# Shaping an antibody against HxsD

The target is HxsD, a His-Xaa-Ser system protein from Alteromonadales. Its binding site spans helices, a loop and neighbouring strands, mixing aromatic and charged side chains.

Target sequence: MILSLSKKRYSELVLRKALYWLESGCQWDIEENESEWLITFSCSQDDFVRCKCEFNKLLNDYYLREKIDSQTDDLKLAIIRKALKDLSKE

Starting antibody Fv: VH: QVQLVQSGAEVKKPGASVKVSCKASGYTFTRSYMHWVRQAPGQRLEWMGWINPDSGVTRYSQKFQDRVTITRDTSTTTAYMELSSLRSEDTAVYYCALVLRDGDLFAFHIWGQGTMVTVSS VL: DIVMTQSPDSLAVSLGERATINCKSSQSLLSSNNGFSFLAWYQQKPGQPPNLLIYWISKRYSGVPDRFSGSGSGTDFTLTISSLQAEDVAVYYCHQLSSNSSTFGGGTKVEIK

All structures and outcomes here come from computation, not experiment. Numbering runs sequentially along each chain, and residues without a heavy-chain or light-chain label belong to the target.

Initially, the heavy chain covers Y20, W21 and E23, while light-chain CDR-L1 lies against R16 and the strand from W28 to I30. Each trial modifies the reference, meaning the best design so far, and is compared with it.

## Trial 1

How do light-chain F to Y at position 38 and L to I at position 97 affect the thermodynamic favourability of binding? It is predicted to drop sharply.

In the reference, light-chain F38 rests against R16 and K17, and light-chain L97 against Y20. The variant cannot be placed reliably, so neither replacement can be singled out. Both are discarded.

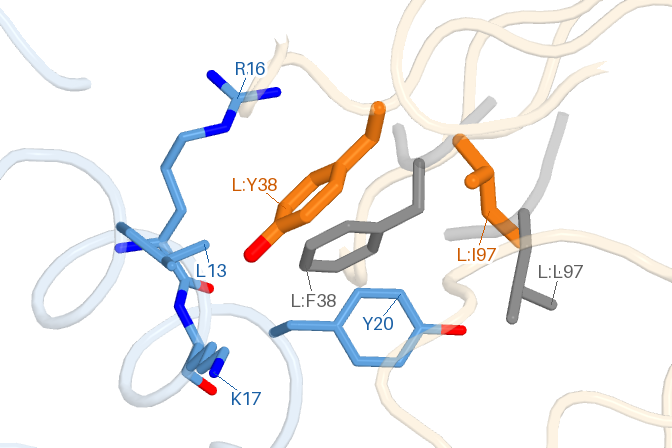
Light-chain F to Y at position 38 and L to I at position 97, with old side chains gray, new ones orange, and target L13, R16, K17 and Y20 blue. Throughout, dashed lines are the polar contacts of just the one model drawn; only those that persist from model to model count as bonds in the text.

## Trial 2

Does light-chain N to D at position 34 make the antibody stickier? No, it is predicted to be about equally sticky.

The asparagine's hydrogen bonds and packing with W28 disappear, and aspartate finds no lasting partner. The contacts do not explain why this costs so little. The reference stays.

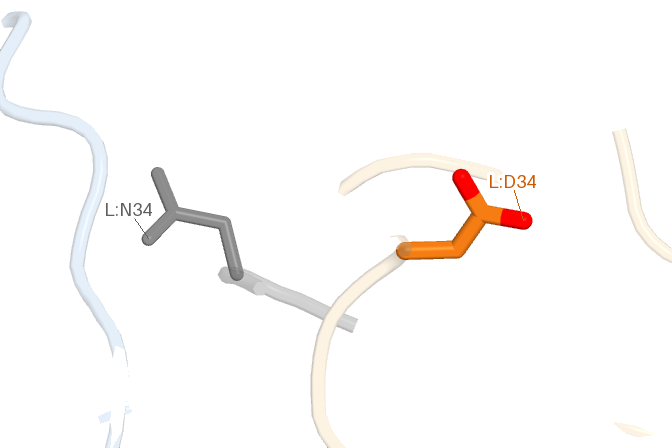
Light-chain N to D at position 34, with the old binder overlaid on the new pose.

## Trial 3

Might heavy-chain L to F at position 100, with light-chain F to Y at position 38, weaken binding? Yes, far poorer binding is expected.

Heavy-chain L100 only grazes W21, while light-chain F38 lies against R16 and K17. No dependable pose emerges, and the pair is dropped. The added tyrosine hydroxyl, shared with trial 1, is a suspect but is not tested alone.

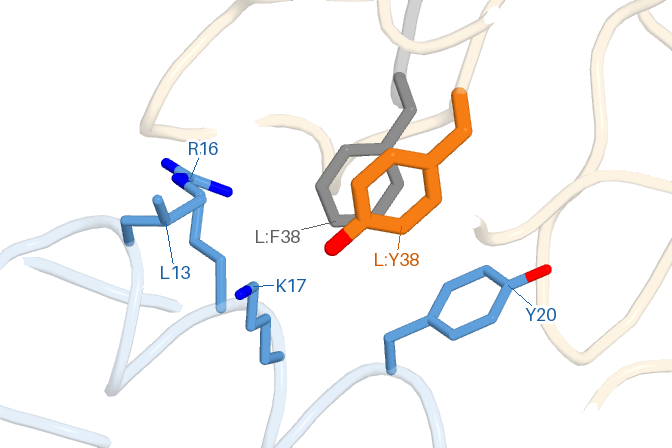
Light-chain F to Y at position 38, beside R16, K17 and Y20.

## Trial 4

Can you tell whether heavy-chain R to Y at position 101 damages the interface? It is predicted to benefit binding instead.

Tyrosine preserves the arginine's packing on W21 and backbone hydrogen bond to R65. It also reaches L58, D61 and Y62, hydrogen bonding with D61. A ring with a polar tip seems to suit this partly hydrophobic patch. The variant becomes the reference.

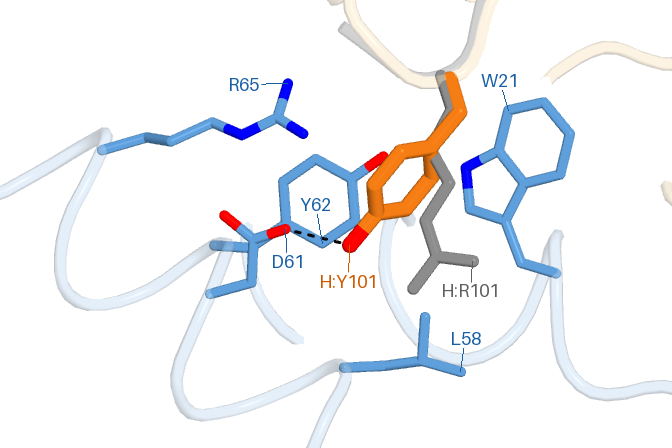
Heavy-chain R to Y at position 101, among W21, L58, D61, Y62 and R65.

## Trial 5

With heavy-chain F to Y at position 106 and light-chain S to G at position 98, does binding match, exceed or fall short of the reference? It falls far short in the prediction.

Heavy-chain Y106 gains a hydrogen bond to W21 but gives up the phenylalanine's packing against K17 and Y62. Light-chain position 98 skims Y20 either way. Altered packing or a more flexible loop could be responsible, and neither replacement is kept.

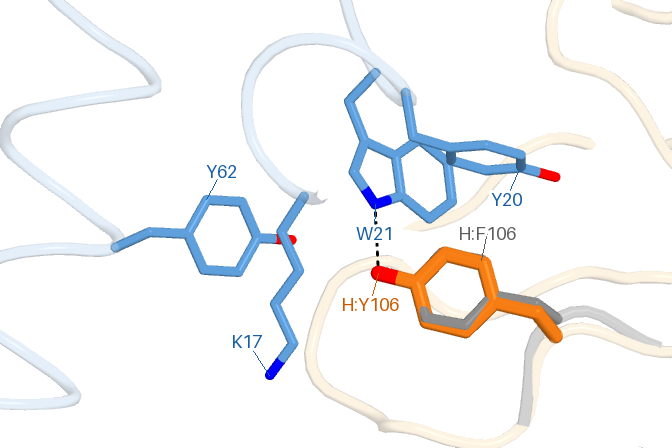
Heavy-chain F to Y at position 106, overlaid near K17, Y20, W21 and Y62.

## Trial 6

Does light-chain F to H at position 36 give better affinity than the reference has? No, predicted affinity is poorer.

Both rings touch R16, and histidine adds I30, but nearby light-chain N34 loses its hold on Q27 and the W28 backbone. A smaller, more polar ring may support this loop less well. Phenylalanine stays.

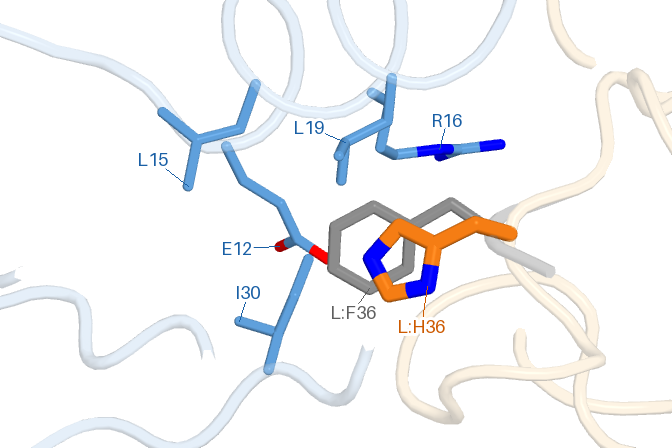
Light-chain F to H at position 36, near E12, R16 and I30.

## Trial 7

What does heavy-chain F to H at position 106 do to the favourability of binding? As modelled, it is essentially unaffected.

Histidine still packs against K17, Y20 and Y62, and hydrogen bonds to W21 and the K17 backbone. These bonds may offset the lost packing on W21. The reference is unchanged.

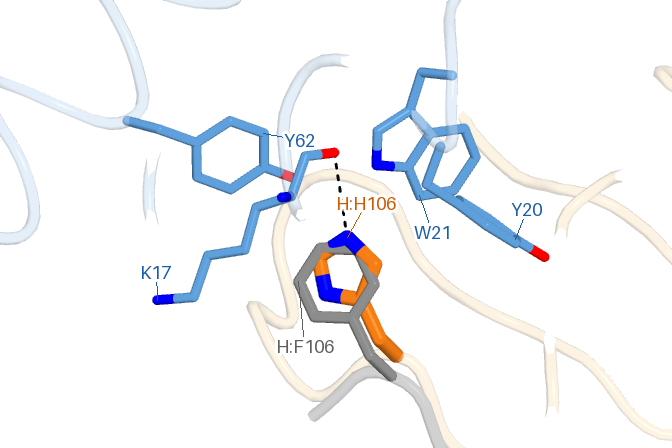
Heavy-chain F to H at position 106, among K17, Y20, W21 and Y62.

## Trial 8

Is the antibody stickier with light-chain S to R at position 32? Yes, it is predicted to be stickier.

The reference's serine has no stable partner. Arginine forms salt bridges with E12 and E32, and meets I30 through packing and a backbone hydrogen bond. Reaching those acids apparently outweighs repulsion from nearby R16. This replacement is carried forward.

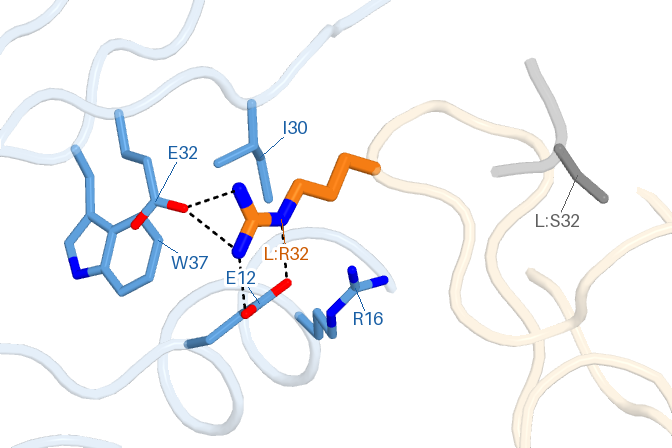
Light-chain S to R at position 32, overlaid near E12, R16, I30 and E32.

## Trial 9

Should we expect poorer binding from heavy-chain Y to D at position 101? Yes, it should be far poorer.

The tyrosine lies against W21, L58, D61 and Y62, whereas the variant has no trustworthy pose. Aspartate probably leaves that space unfilled and brings negative charge toward D61. Tyrosine stays.

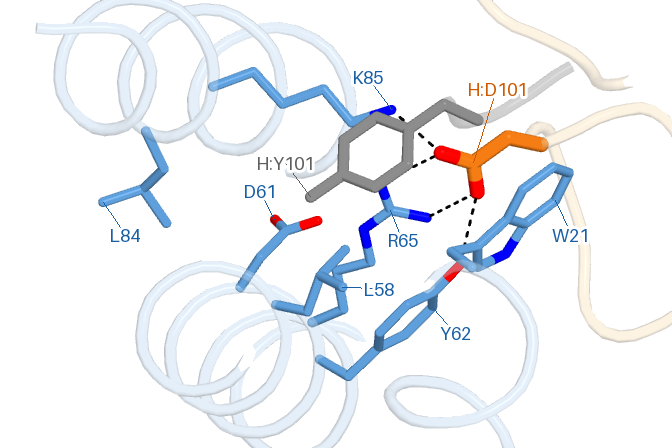
Heavy-chain Y to D at position 101, near W21, L58, D61 and Y62.

## Trial 10

Would heavy-chain D to L at position 104, plus light-chain L to I at position 30, damage the interface? Yes, predicted binding suffers greatly.

In the reference, heavy-chain D104 forms a salt bridge with K17, and the light-chain L30 backbone hydrogen bonds to R16. The variant's placement is too uncertain to reveal which change matters. Both are set aside.

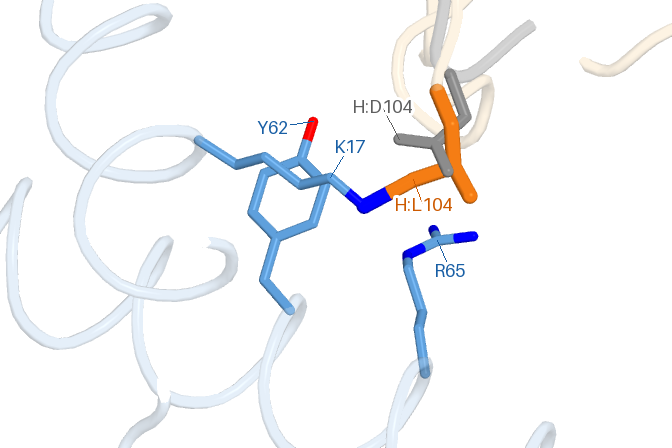
Heavy-chain D to L at position 104, near K17, Y62 and R65.

## Trial 11

Does pairing heavy-chain H to L at position 35 with light-chain N to Y at position 33 retain the reference's binding? No, computed binding falls far short.

Heavy-chain H35 only brushes Y20, as light-chain N33 does W28 and D29. Such faint contacts do not explain the loss, and the variant yields no reliable pose. Neither replacement is kept.

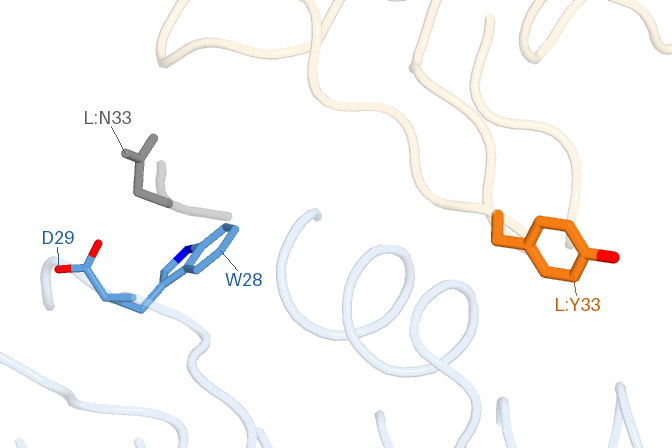
Light-chain N to Y at position 33, overlaid on the earlier pose beside W28 and D29.

## Trial 12

Does heavy-chain Y to H at position 101 improve affinity? No, much poorer affinity is predicted.

Histidine keeps W21 but loses L58, D61, Y62 and R65, and the heavy chain's grip on E23 loosens. Aromatic character alone seems insufficient without tyrosine's reach, so the reference stands.

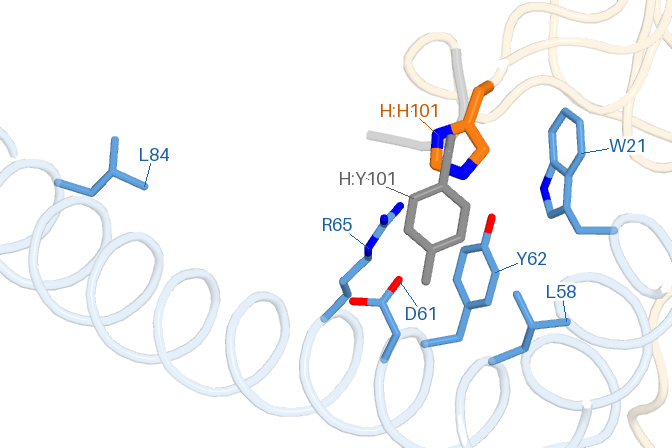
Heavy-chain Y to H at position 101, near W21, L58, D61 and Y62.

## Trial 13

How does the favourability of binding respond to heavy-chain Y to R at position 33 and light-chain F to W at position 36? It is predicted to rise.

Heavy-chain R33 gives up the tyrosine's contacts with E23, but still packs against Y20 and W21 and now hydrogen bonds to their backbones. Light-chain W36 spreads beyond R16 to E12, W28 and I30. Backbone bonding, a broader ring or both may help, and the pair enters the reference together.

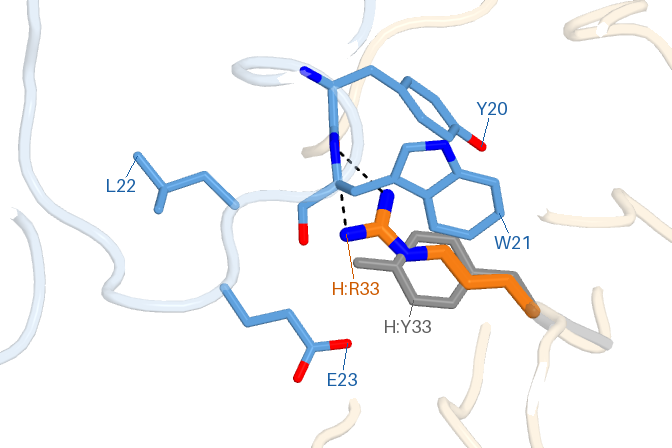
Heavy-chain Y to R at position 33, beside Y20, W21 and E23.

## Trial 14

Does light-chain S to Y at position 37 make a stickier antibody? No, it is modelled as less sticky.

The serine's backbone hydrogen bonds to R16, while tyrosine makes no persistent contact. Its bulk may shift the loop, since light-chain N34 also loses its bond to the C26 backbone. Serine stays.

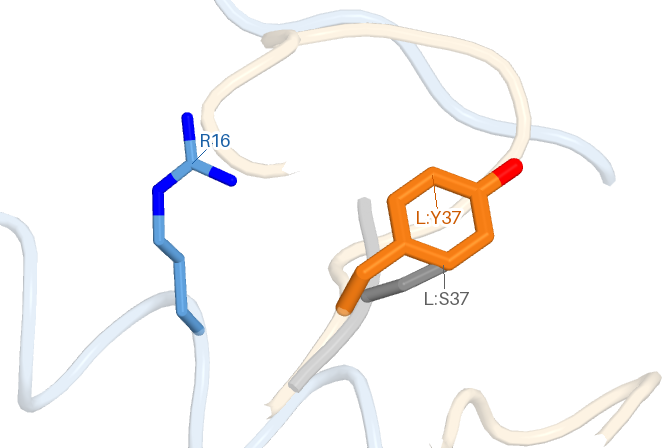
Light-chain S to Y at position 37, beside R16.

## Trial 15

Might heavy-chain D to G at position 104 make binding poorer? No, similar binding is expected.

The salt bridge to K17 vanishes, and glycine supplies nothing in its place. The bridge thus appears dispensable, so its loss alone is unlikely to explain trial 10. The reference keeps aspartate.

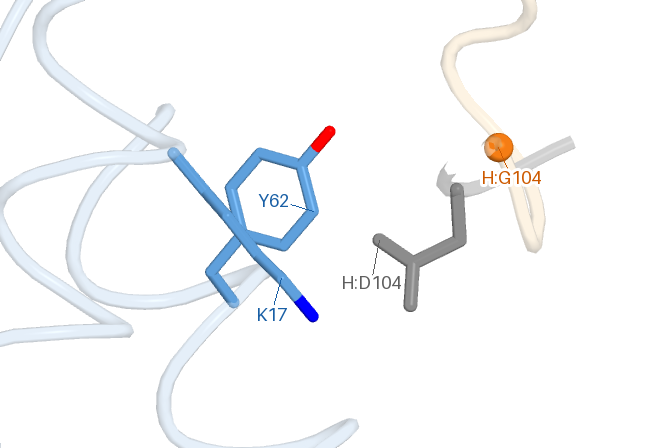
Heavy-chain D to G at position 104, near K17 and Y62.

## Trial 16

Can you say whether light-chain W to E at position 36 harms the interface? Yes, binding is predicted to suffer.

Glutamate gains a salt bridge with R16, but loses packing against E12 and I30 and puts its charge near acidic E12. Broad coverage seems worth more here than charge pairing. Tryptophan stays.

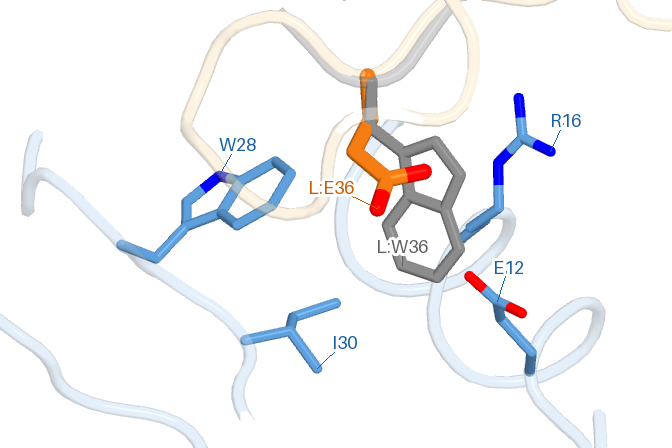
Light-chain W to E at position 36, overlaid near E12, R16, W28 and I30.

## Trial 17

With light-chain L to F at position 30 and S to E at position 37, does binding match, exceed or trail the reference? It is predicted to trail.

Light-chain position 30 hardly meets R16 either way, while light-chain E37 lacks the serine's backbone bond to it. This echoes trial 14, though either replacement could contribute. Both are dropped.

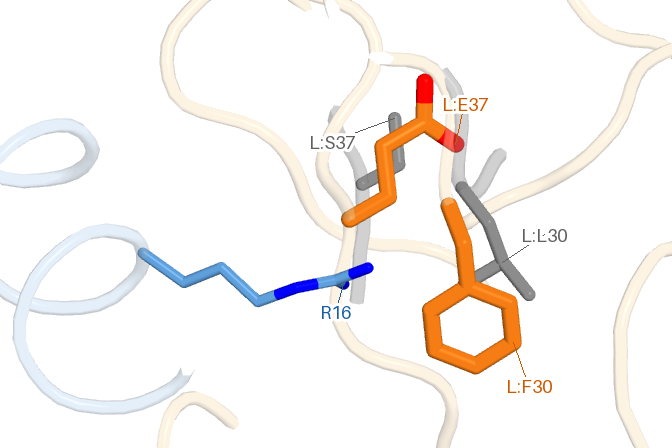
Light-chain L to F at position 30 and S to E at position 37, beside R16.

## Trial 18

Does heavy-chain S to V at position 32 give better affinity? No, computed affinity is poorer.

Both side chains merely graze W21, but heavy-chain D102 loses its salt bridge with R65 amid other shifts. The branched valine may act indirectly, though the contacts give no clear cause. Serine stays.

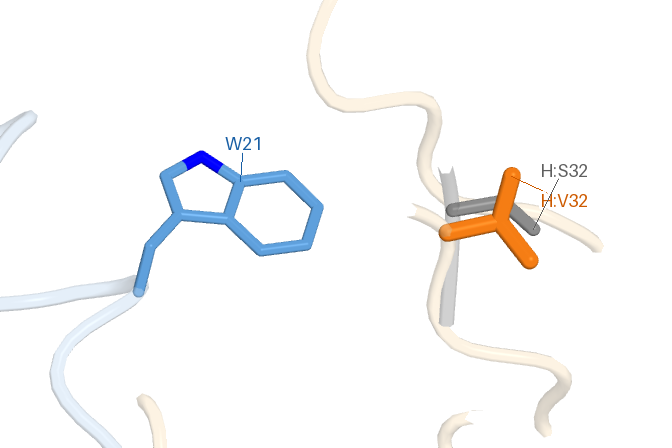
Heavy-chain S to V at position 32, beside W21.

## What HxsD wants from a binder

The best design comes from trial 13 and carries heavy-chain R33 and Y101 with light-chain R32 and W36. It is predicted to bind far better than the start, with a confidently modelled interface.

Final sequence: VH: QVQLVQSGAEVKKPGASVKVSCKASGYTFTRSRMHWVRQAPGQRLEWMGWINPDSGVTRYSQKFQDRVTITRDTSTTTAYMELSSLRSEDTAVYYCALVLYDGDLFAFHIWGQGTMVTVSS VL: DIVMTQSPDSLAVSLGERATINCKSSQSLLSRNNGWSFLAWYQQKPGQPPNLLIYWISKRYSGVPDRFSGSGSGTDFTLTISSLQAEDVAVYYCHQLSSNSSTFGGGTKVEIK

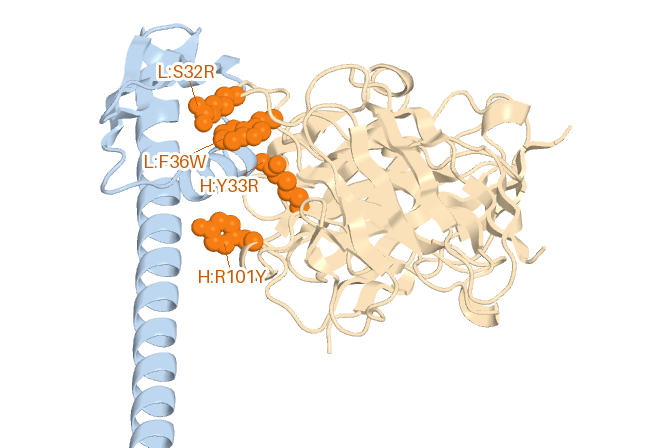
The final complex, with the target pale blue, the antibody pale orange and side chains that differ from the start as orange spheres.

The predictions favor tyrosine at heavy-chain position 101, spanning W21, L58, D61 and Y62, and a long, positive side chain at light-chain position 32, reaching E12 and E32. They also favor a pair tested only together: arginine at heavy-chain position 33 against Y20 and W21, and a broad aromatic ring at light-chain position 36 against R16, W28 and I30. Heavy-chain position 106 accepts phenylalanine or histidine, while the contacts of heavy-chain D104 and light-chain N34 appear less essential.

The same predictions argue against shorter side chains at heavy-chain position 101, smaller polar ones at light-chain position 36, and enlarging the serines at light-chain position 37 or heavy-chain position 32. Tyrosine at light-chain position 38 also warrants caution, although that evidence comes only from paired replacements.